Student: Which surface of NatE, an N-terminal acetyltransferase, does this nanobody cover?

Tutor: It covers several strands, their neighbouring loops and a short stretch of helix, mixing aromatic and charged side chains. All structures and outcomes here come from computation, not measurement.

Student: The target is MTRGNTELGEVTHHNIKQLKKLNQVVFPVSYNDKFYKDVLEVGELAKLAYFNDIVVGAVCCRIDVSENQRRLYIMTLGVLAPYRRYGIGTVMLEHVLKICEQDGNFDNVYLHVQVNNDSAIKFYENFGFEIVERKQNYYKRIEPADAFVLQKTFKK

The starting binder is DVQLVESGGGSVQAGGSLRLSCAASGRTSSIREMAWFRQAPGKEREFVVAIQLYLDEASYADSVKGRFTISVDNAKDTVYLQMNSLKPEDTAVYYCAAGIYVYRTLNSYDYWGLGTQVTVSS

A model of the two together, with the target as the first chain:
């Protein structure tokens, strides 16, 4: 889905520095080299969002497998503040949900948000995510430290 | 599955230092957090330190803060616990733990090592 001039592109060794710069501006925490190495291995689960050919957002996910569940974890989804009113987050989240639909083998997709992040909570709830848990002291360097776990469960 | 193997335990006099290692193998890419716990004879297992692997953010128990330092070698999938200024009350079996889901309070860690003994004599 494209809203205005929004396009999604691959994360590659050639553009990983753009992702790093974006994440440093968008998020209050700093992701390390392991994060970026893992992102390069997830294929279509990581995308840069371009608005008029400028990188303005990104989504990075991974697959979490346990004995009981196969889940998609949204590690980061963010848009530069000046560009947040153009539906770019929707384009990225719909891309992720389409991958889950086409795969058919995920039990759910989930993520953490700070408990005071009302706009993010409303955004995800509009896509059928629910608050399923509150994790105390999830964040170590920011306040509030608690996170909600938001989860969208897939029906078979 | 993930397997965790601790090493580096031993005996040391009070005031001394030890460095524990925990090597992870298997599906290590799914691990979000690594932790150390300890259990002294007759006591419950207690939290020592945890580190979030993508953020390099560590939380220490008050009893070890300033004396213990956790670090990670992501290339070797190995976590280290540098223990300085050791006290007799640090004597315990030290367990390495790994979790996919940091937030699960009822079962906070999915994988556990078998432990390594640390003995601190007066």
């Amino acid at each position: 889905m494209t809203r205005g001039n929004t396009e999604l592109g691959e994360v590659t060794h050639h553009n990983i520095k753009q992702l790093k710069k974006l994440n440093q501006v968008v998020f209050p925490v700093s992701y390390n080299d392991k994060f970026y190495k893992d992102v390069l291995e997830v294929g279509e689960l990581a995308k840069l969002a371009y608005f008029n050919d400028i990188v303005v957002g990104a989504v990075c996910c991974r697959i979490d497998v346990s004995e009981n569940q196969r889940r998609l974890y949204i590690m980061t989804l963010g848009v530069l503040a000046p560009y947040r009113r153009y539906g770019i987050g929707t384009v990225m989240l719909e891309h992720v949900l389409k991958i889950c639909e086409q795969d058919g083998n995920f039990d759910n997709v989930y993520l953490h948000v700070q408990v005071n992040n009302d706009s993010a909570i409303k955004f995800y709830e509009n896509f059928g995510f629910e608050i399923v848990e509150r994790k105390q002291n999830y964040y170590k360097r920011i306040e509030p430290a608690d996170a909600f776990v938001l989860q969208k469960t897939f029906k078979k | 599955d993930v397997q965790l193997v601790e090493s580096g335990g031993g005996s040391v006099q009070a005031g001394g230092s030890l460095r524990l290692s925990c090597a992870a193998s298997g599906r290590t890419s799914s691990i979000r957090e690594m932790a150390w716990f300890r259990q002294a004879p007759g006591k419950e297992r207690e939290f020592v330190v945890a580190i979030q692997l993508y953020l390099d953010e560590a939380s220490y128990a008050d009893s070890v803060k300033g004396r213990f330092t956790i670090s990670v070698d992501n290339a070797k999938d190995t976590v280290y616990l540098q223990m300085n200024s050791l006290k007799p009350e640090d004597t315990a079996v030290y367990y390495c733990a790994a979790g996919i889901y940091v937030y699960r309070t009822l079962n906070s860690y999915d994988y556990w090592g078998l432990g390594t003994q640390v003995t601190v004599s007066s």

Numbering runs sequentially along each chain. The opening step is R32H in CDR1, where arginine packs against target R62 and Y73. How does it fare?

Tutor: It ranks better and becomes the running best. Histidine keeps the Y73 contact and hydrogen-bonds to target R62, D64 and Y110. Removing a positive charge beside R62 probably helps too.

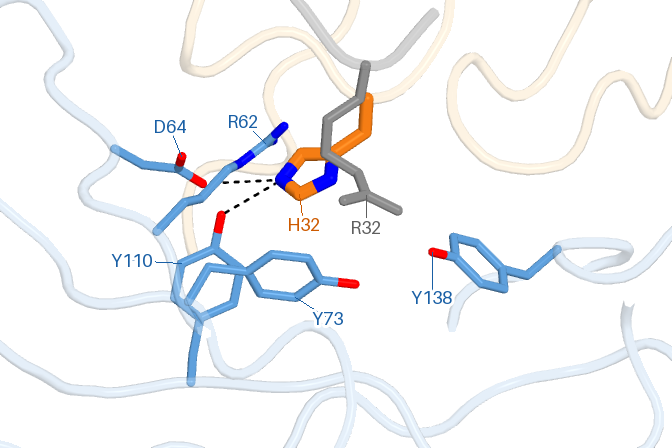
R32H near target R62, D64, Y73 and Y110, with the old side chain gray, the new orange and target residues blue. Throughout, dashed lines are the polar contacts of just the one model drawn; only those that persist from model to model count as bonds in the text.

Student: What about S30T+I31L? Binder S30 touches target D64 and hydrogen-bonds to V65's backbone, while I31 grazes R62.

Tutor: The pair is predicted to be harmless, but isn't kept. Both new residues only brush R62, so serine's contacts seem dispensable here.

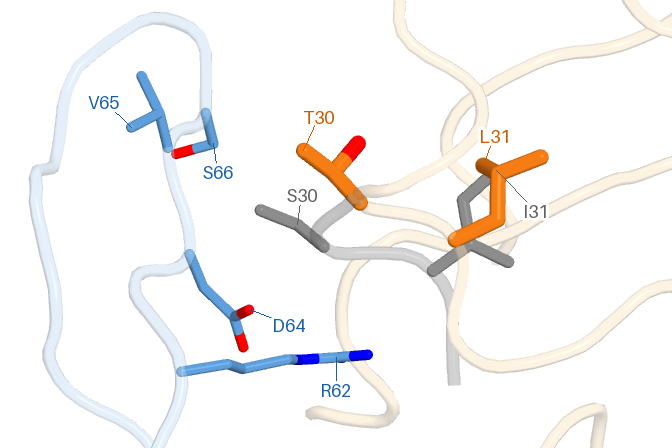
S30T+I31L near target R62, D64 and V65.

Student: Next is Y54F+S59W in CDR2. Y54 lies against target K34, F35, D38, R62 and M75, hydrogen-bonding to D38, R62 and N32's backbone. S59 touches target K140.

Tutor: That is a large predicted loss, with no reliable binding arrangement. Phenylalanine lacks the hydroxyl that bonds to D38 and R62, though the bulky tryptophan could also be responsible.

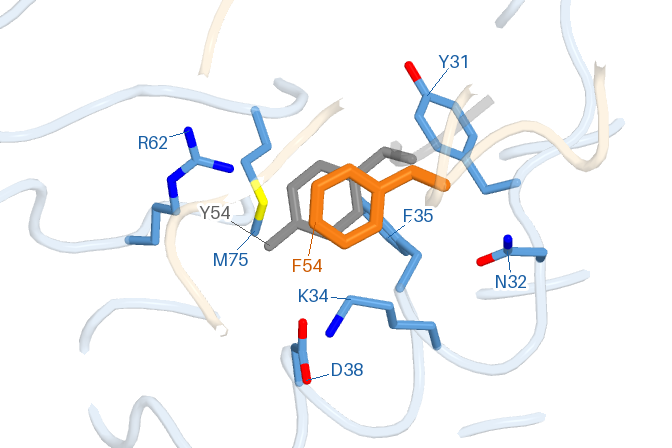
Y54F near target F35, D38, R62 and M75.

Student: And Y54K+L106K, changing that tyrosine and a CDR3 leucine that skims target R134 and K135?

Tutor: It ranks far worse, and its placement is uncertain. Lysine at 54 loses the ring and may be repelled by target R62, but the edits aren't separated.

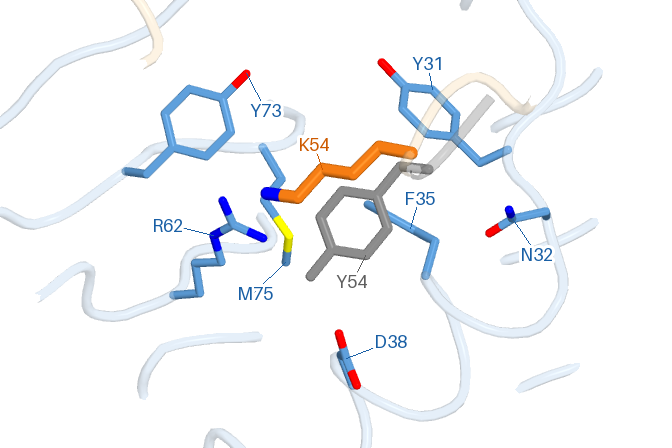
Y54K laid onto the earlier design's pose, near target F35, D38 and R62.

Student: Y54D+L106Q replaces the same two residues. What happens?

Tutor: It is predicted to be very harmful, again without a trustworthy pose. Aspartate is probably too short to fill the site and brings negative charge toward target D38. Glutamine's share is unknown.

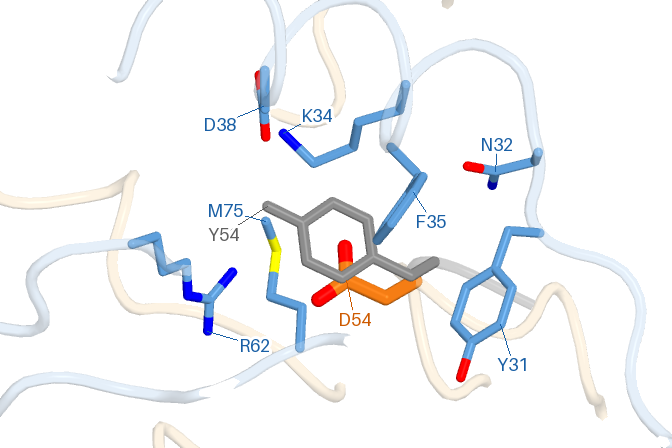
Y54D laid onto the earlier design's pose, near target D38, R62 and M75.

Student: Now L53R+E57D. L53's backbone hydrogen-bonds to target N32, while E57 lies against target K140 and R141, bonding to K140's backbone.

Tutor: This ranks worse, and the complex can't be modelled with confidence. Arginine might be unwelcome near target K34 and R62, but neither edit can be singled out.

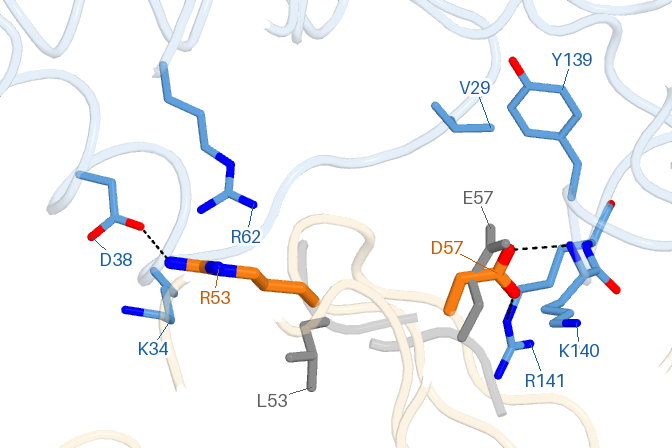
L53R+E57D near target K34, R62, K140 and R141.

Student: In CDR3, I100 grazes target Y110 and Y101 rests on target K135. What does I100L+Y101G do?

Tutor: The ranking hardly moves, so the running best stays. Leucine still grazes Y110 and glycine makes no lasting contact, suggesting that the ring contributes little in this design.

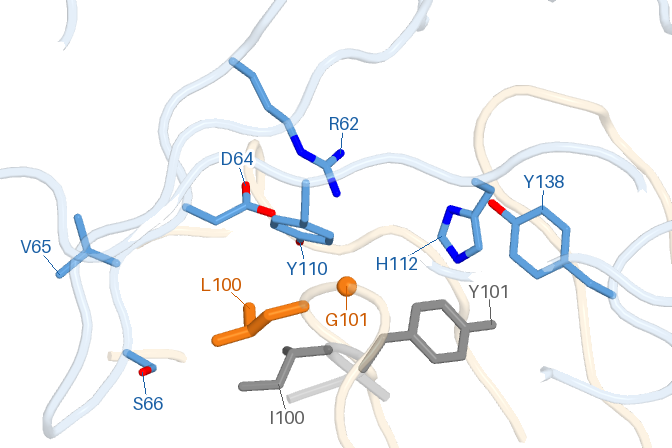
I100L+Y101G near target Y110, H112 and Y138.

Student: What about Y54S alone, at the tyrosine lying between target D38, R62 and M75?

Tutor: A large predicted loss follows, with no dependable pose, and here position 54 alone is responsible. Across all its replacements, the likely lesson is that this site needs both a ring for packing and a hydroxyl with enough reach.

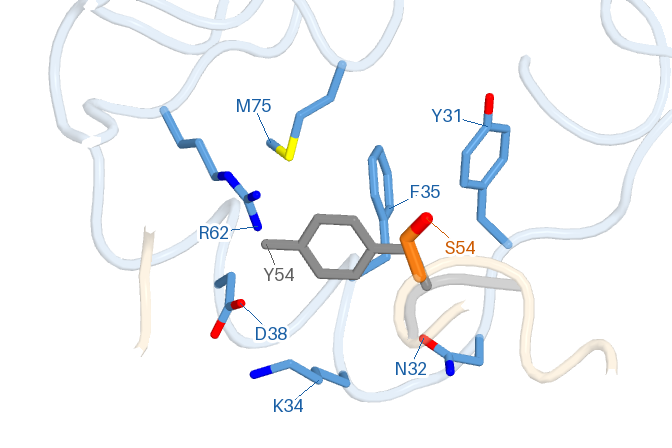
Y54S laid onto the earlier design's pose, near target D38, R62 and M75.

Student: Y103F edits a CDR3 tyrosine touching target Q151. How does it rank?

Tutor: About level, and it isn't carried forward. Phenylalanine just brushes target E133 and Q151, so this hydroxyl appears unimportant.

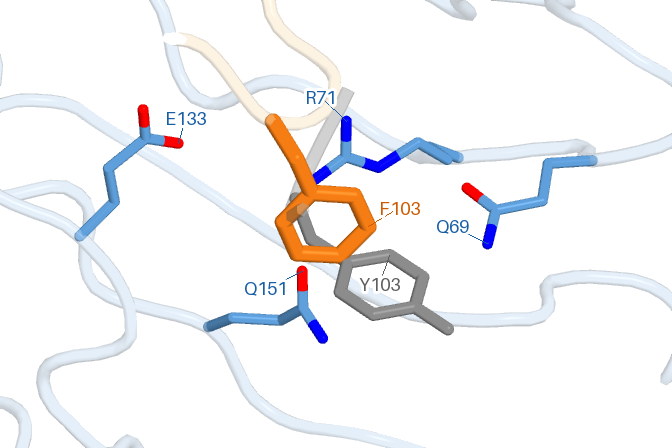
Y103F near target E133 and Q151.

Student: Then comes L55T+D110E. Binder L55 packs against target V29 and Y31, and binder D110 has no stable contact.

Tutor: The pair is predicted to be helpful and joins R32H in the running best. Threonine still packs on Y31, while glutamate stays off the interface. The contacts don't explain the gain.

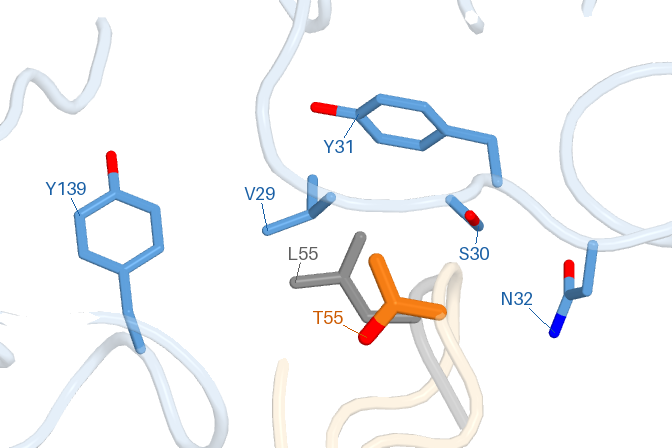
L55T near target V29, S30 and Y31.

Student: And D56S+E57D? D56 packs against and hydrogen-bonds to target N32, while E57 still meets target K140 and R141.

Tutor: This is a large predicted gain, and both edits are kept. Serine preserves the N32 hydrogen bond, and aspartate forms a salt bridge with R141. The shorter acid may present its charge better.

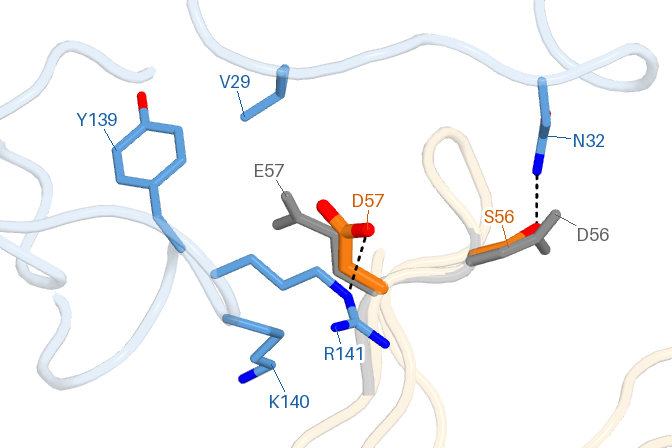
D56S+E57D near target N32, K140 and R141.

Student: D57E alone restores glutamate where aspartate pairs with target R141. What follows?

Tutor: It ranks far worse. Glutamate touches target V29, K140 and R141 and bonds to K140's backbone, but the salt bridge disappears. Side-chain length evidently matters here, at least beside binder S56.

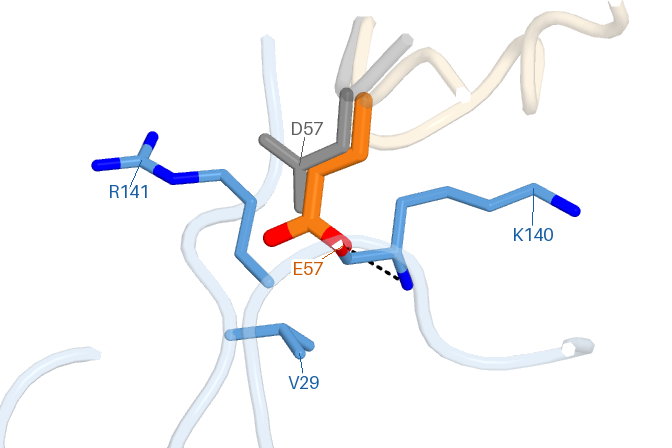
D57E near target V29, K140 and R141.

Student: Next, I100V+Y101I. I100 skims target S66 and Y110. Y101 now packs against target K135 and Y138, and its backbone bonds to R71.

Tutor: The pair is predicted to be very harmful. Valine still skims Y110, and isoleucine keeps the backbone bond but packs on target H112 instead. Losing the ring's contacts may matter more now, since glycine was tolerated in an earlier design.

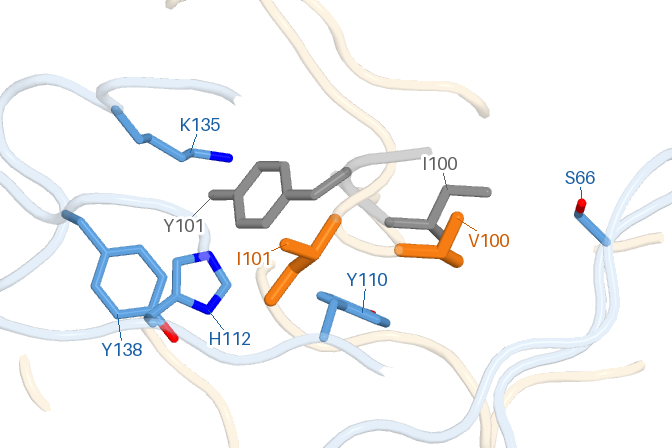
I100V+Y101I near target Y110, H112, K135 and Y138.

Student: What of Y101I+S108K, changing that same tyrosine and a serine that lightly touches target K135?

Tutor: It also ranks far worse. Isoleucine packs on target Y110 and loses the R71 bond, while lysine brushes the like-charged K135. The shared Y101I is suspect, though never tested alone.

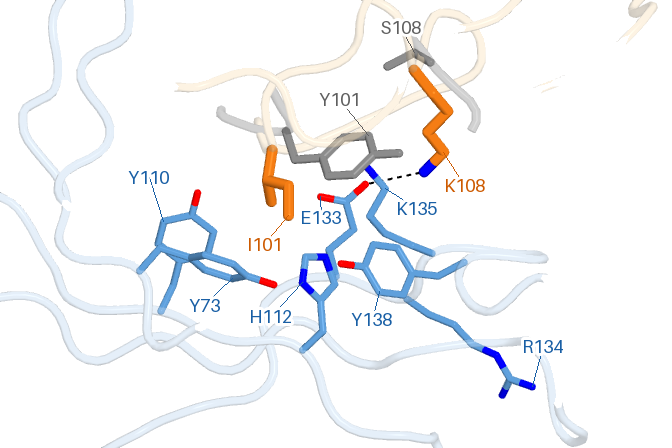
Y101I+S108K near target Y110, K135 and Y138.

Student: And S30I+I31L? Binder S30 touches target D64 and hydrogen-bonds to R62 and V65, while I31 grazes R62.

Tutor: That gives a predicted loss. Both new backbones bond to R62, but the V65 bond goes, as do binder H32's bond to D64 and Y101's to R71. Since threonine also lost the V65 bond without penalty, the wider disturbance is the likelier cause.

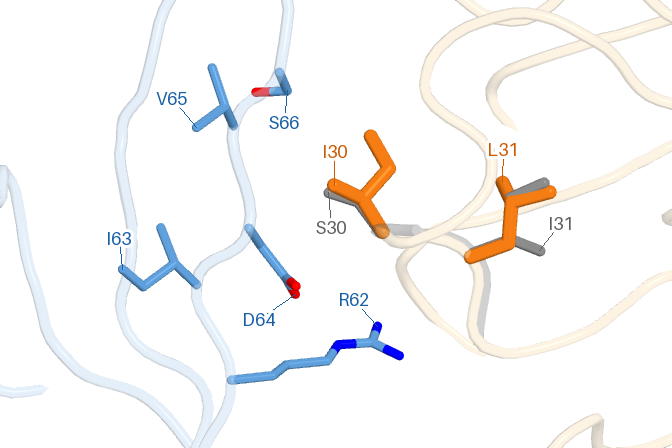
S30I+I31L near target R62, D64 and V65.

Student: Which design is best overall?

Tutor: The one with R32H+L55T+D56S+E57D+D110E, which ranks far better than the start and has a confidently predicted interface: DVQLVESGGGSVQAGGSLRLSCAASGRTSSIHEMAWFRQAPGKEREFVVAIQLYTSDASYADSVKGRFTISVDNAKDTVYLQMNSLKPEDTAVYYCAAGIYVYRTLNSYEYWGLGTQVTVSS

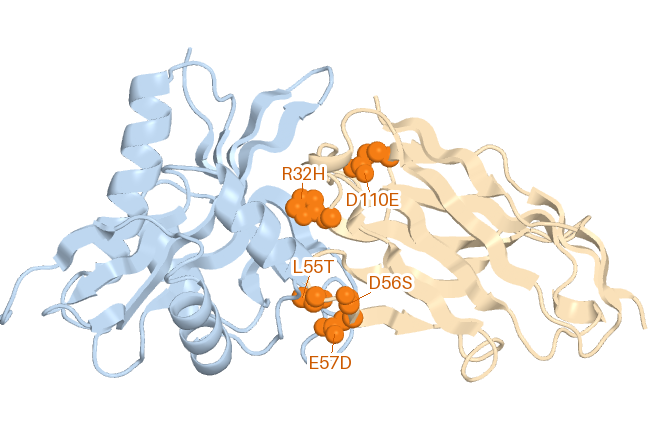
The final complex, with the target pale blue, the binder pale orange and side chains that differ from the start as orange spheres.

Student: So what does this target want from a binder?

Tutor: The predictions favor tyrosine at binder position 54, packed among target K34, F35 and M75 and hydrogen-bonded to D38 and R62. They favor histidine at 32, bonding to target R62, D64 and Y110, and aspartate at 57, paired with target R141. Small polar residues at 30, 55 and 56 fit, as does tyrosine at 101 against target K135 and Y138, though that evidence comes from paired edits. They disfavor replacing Y54, lengthening D57, placing arginine at 32 beside target R62 and, less certainly, isoleucine at 30 or 101.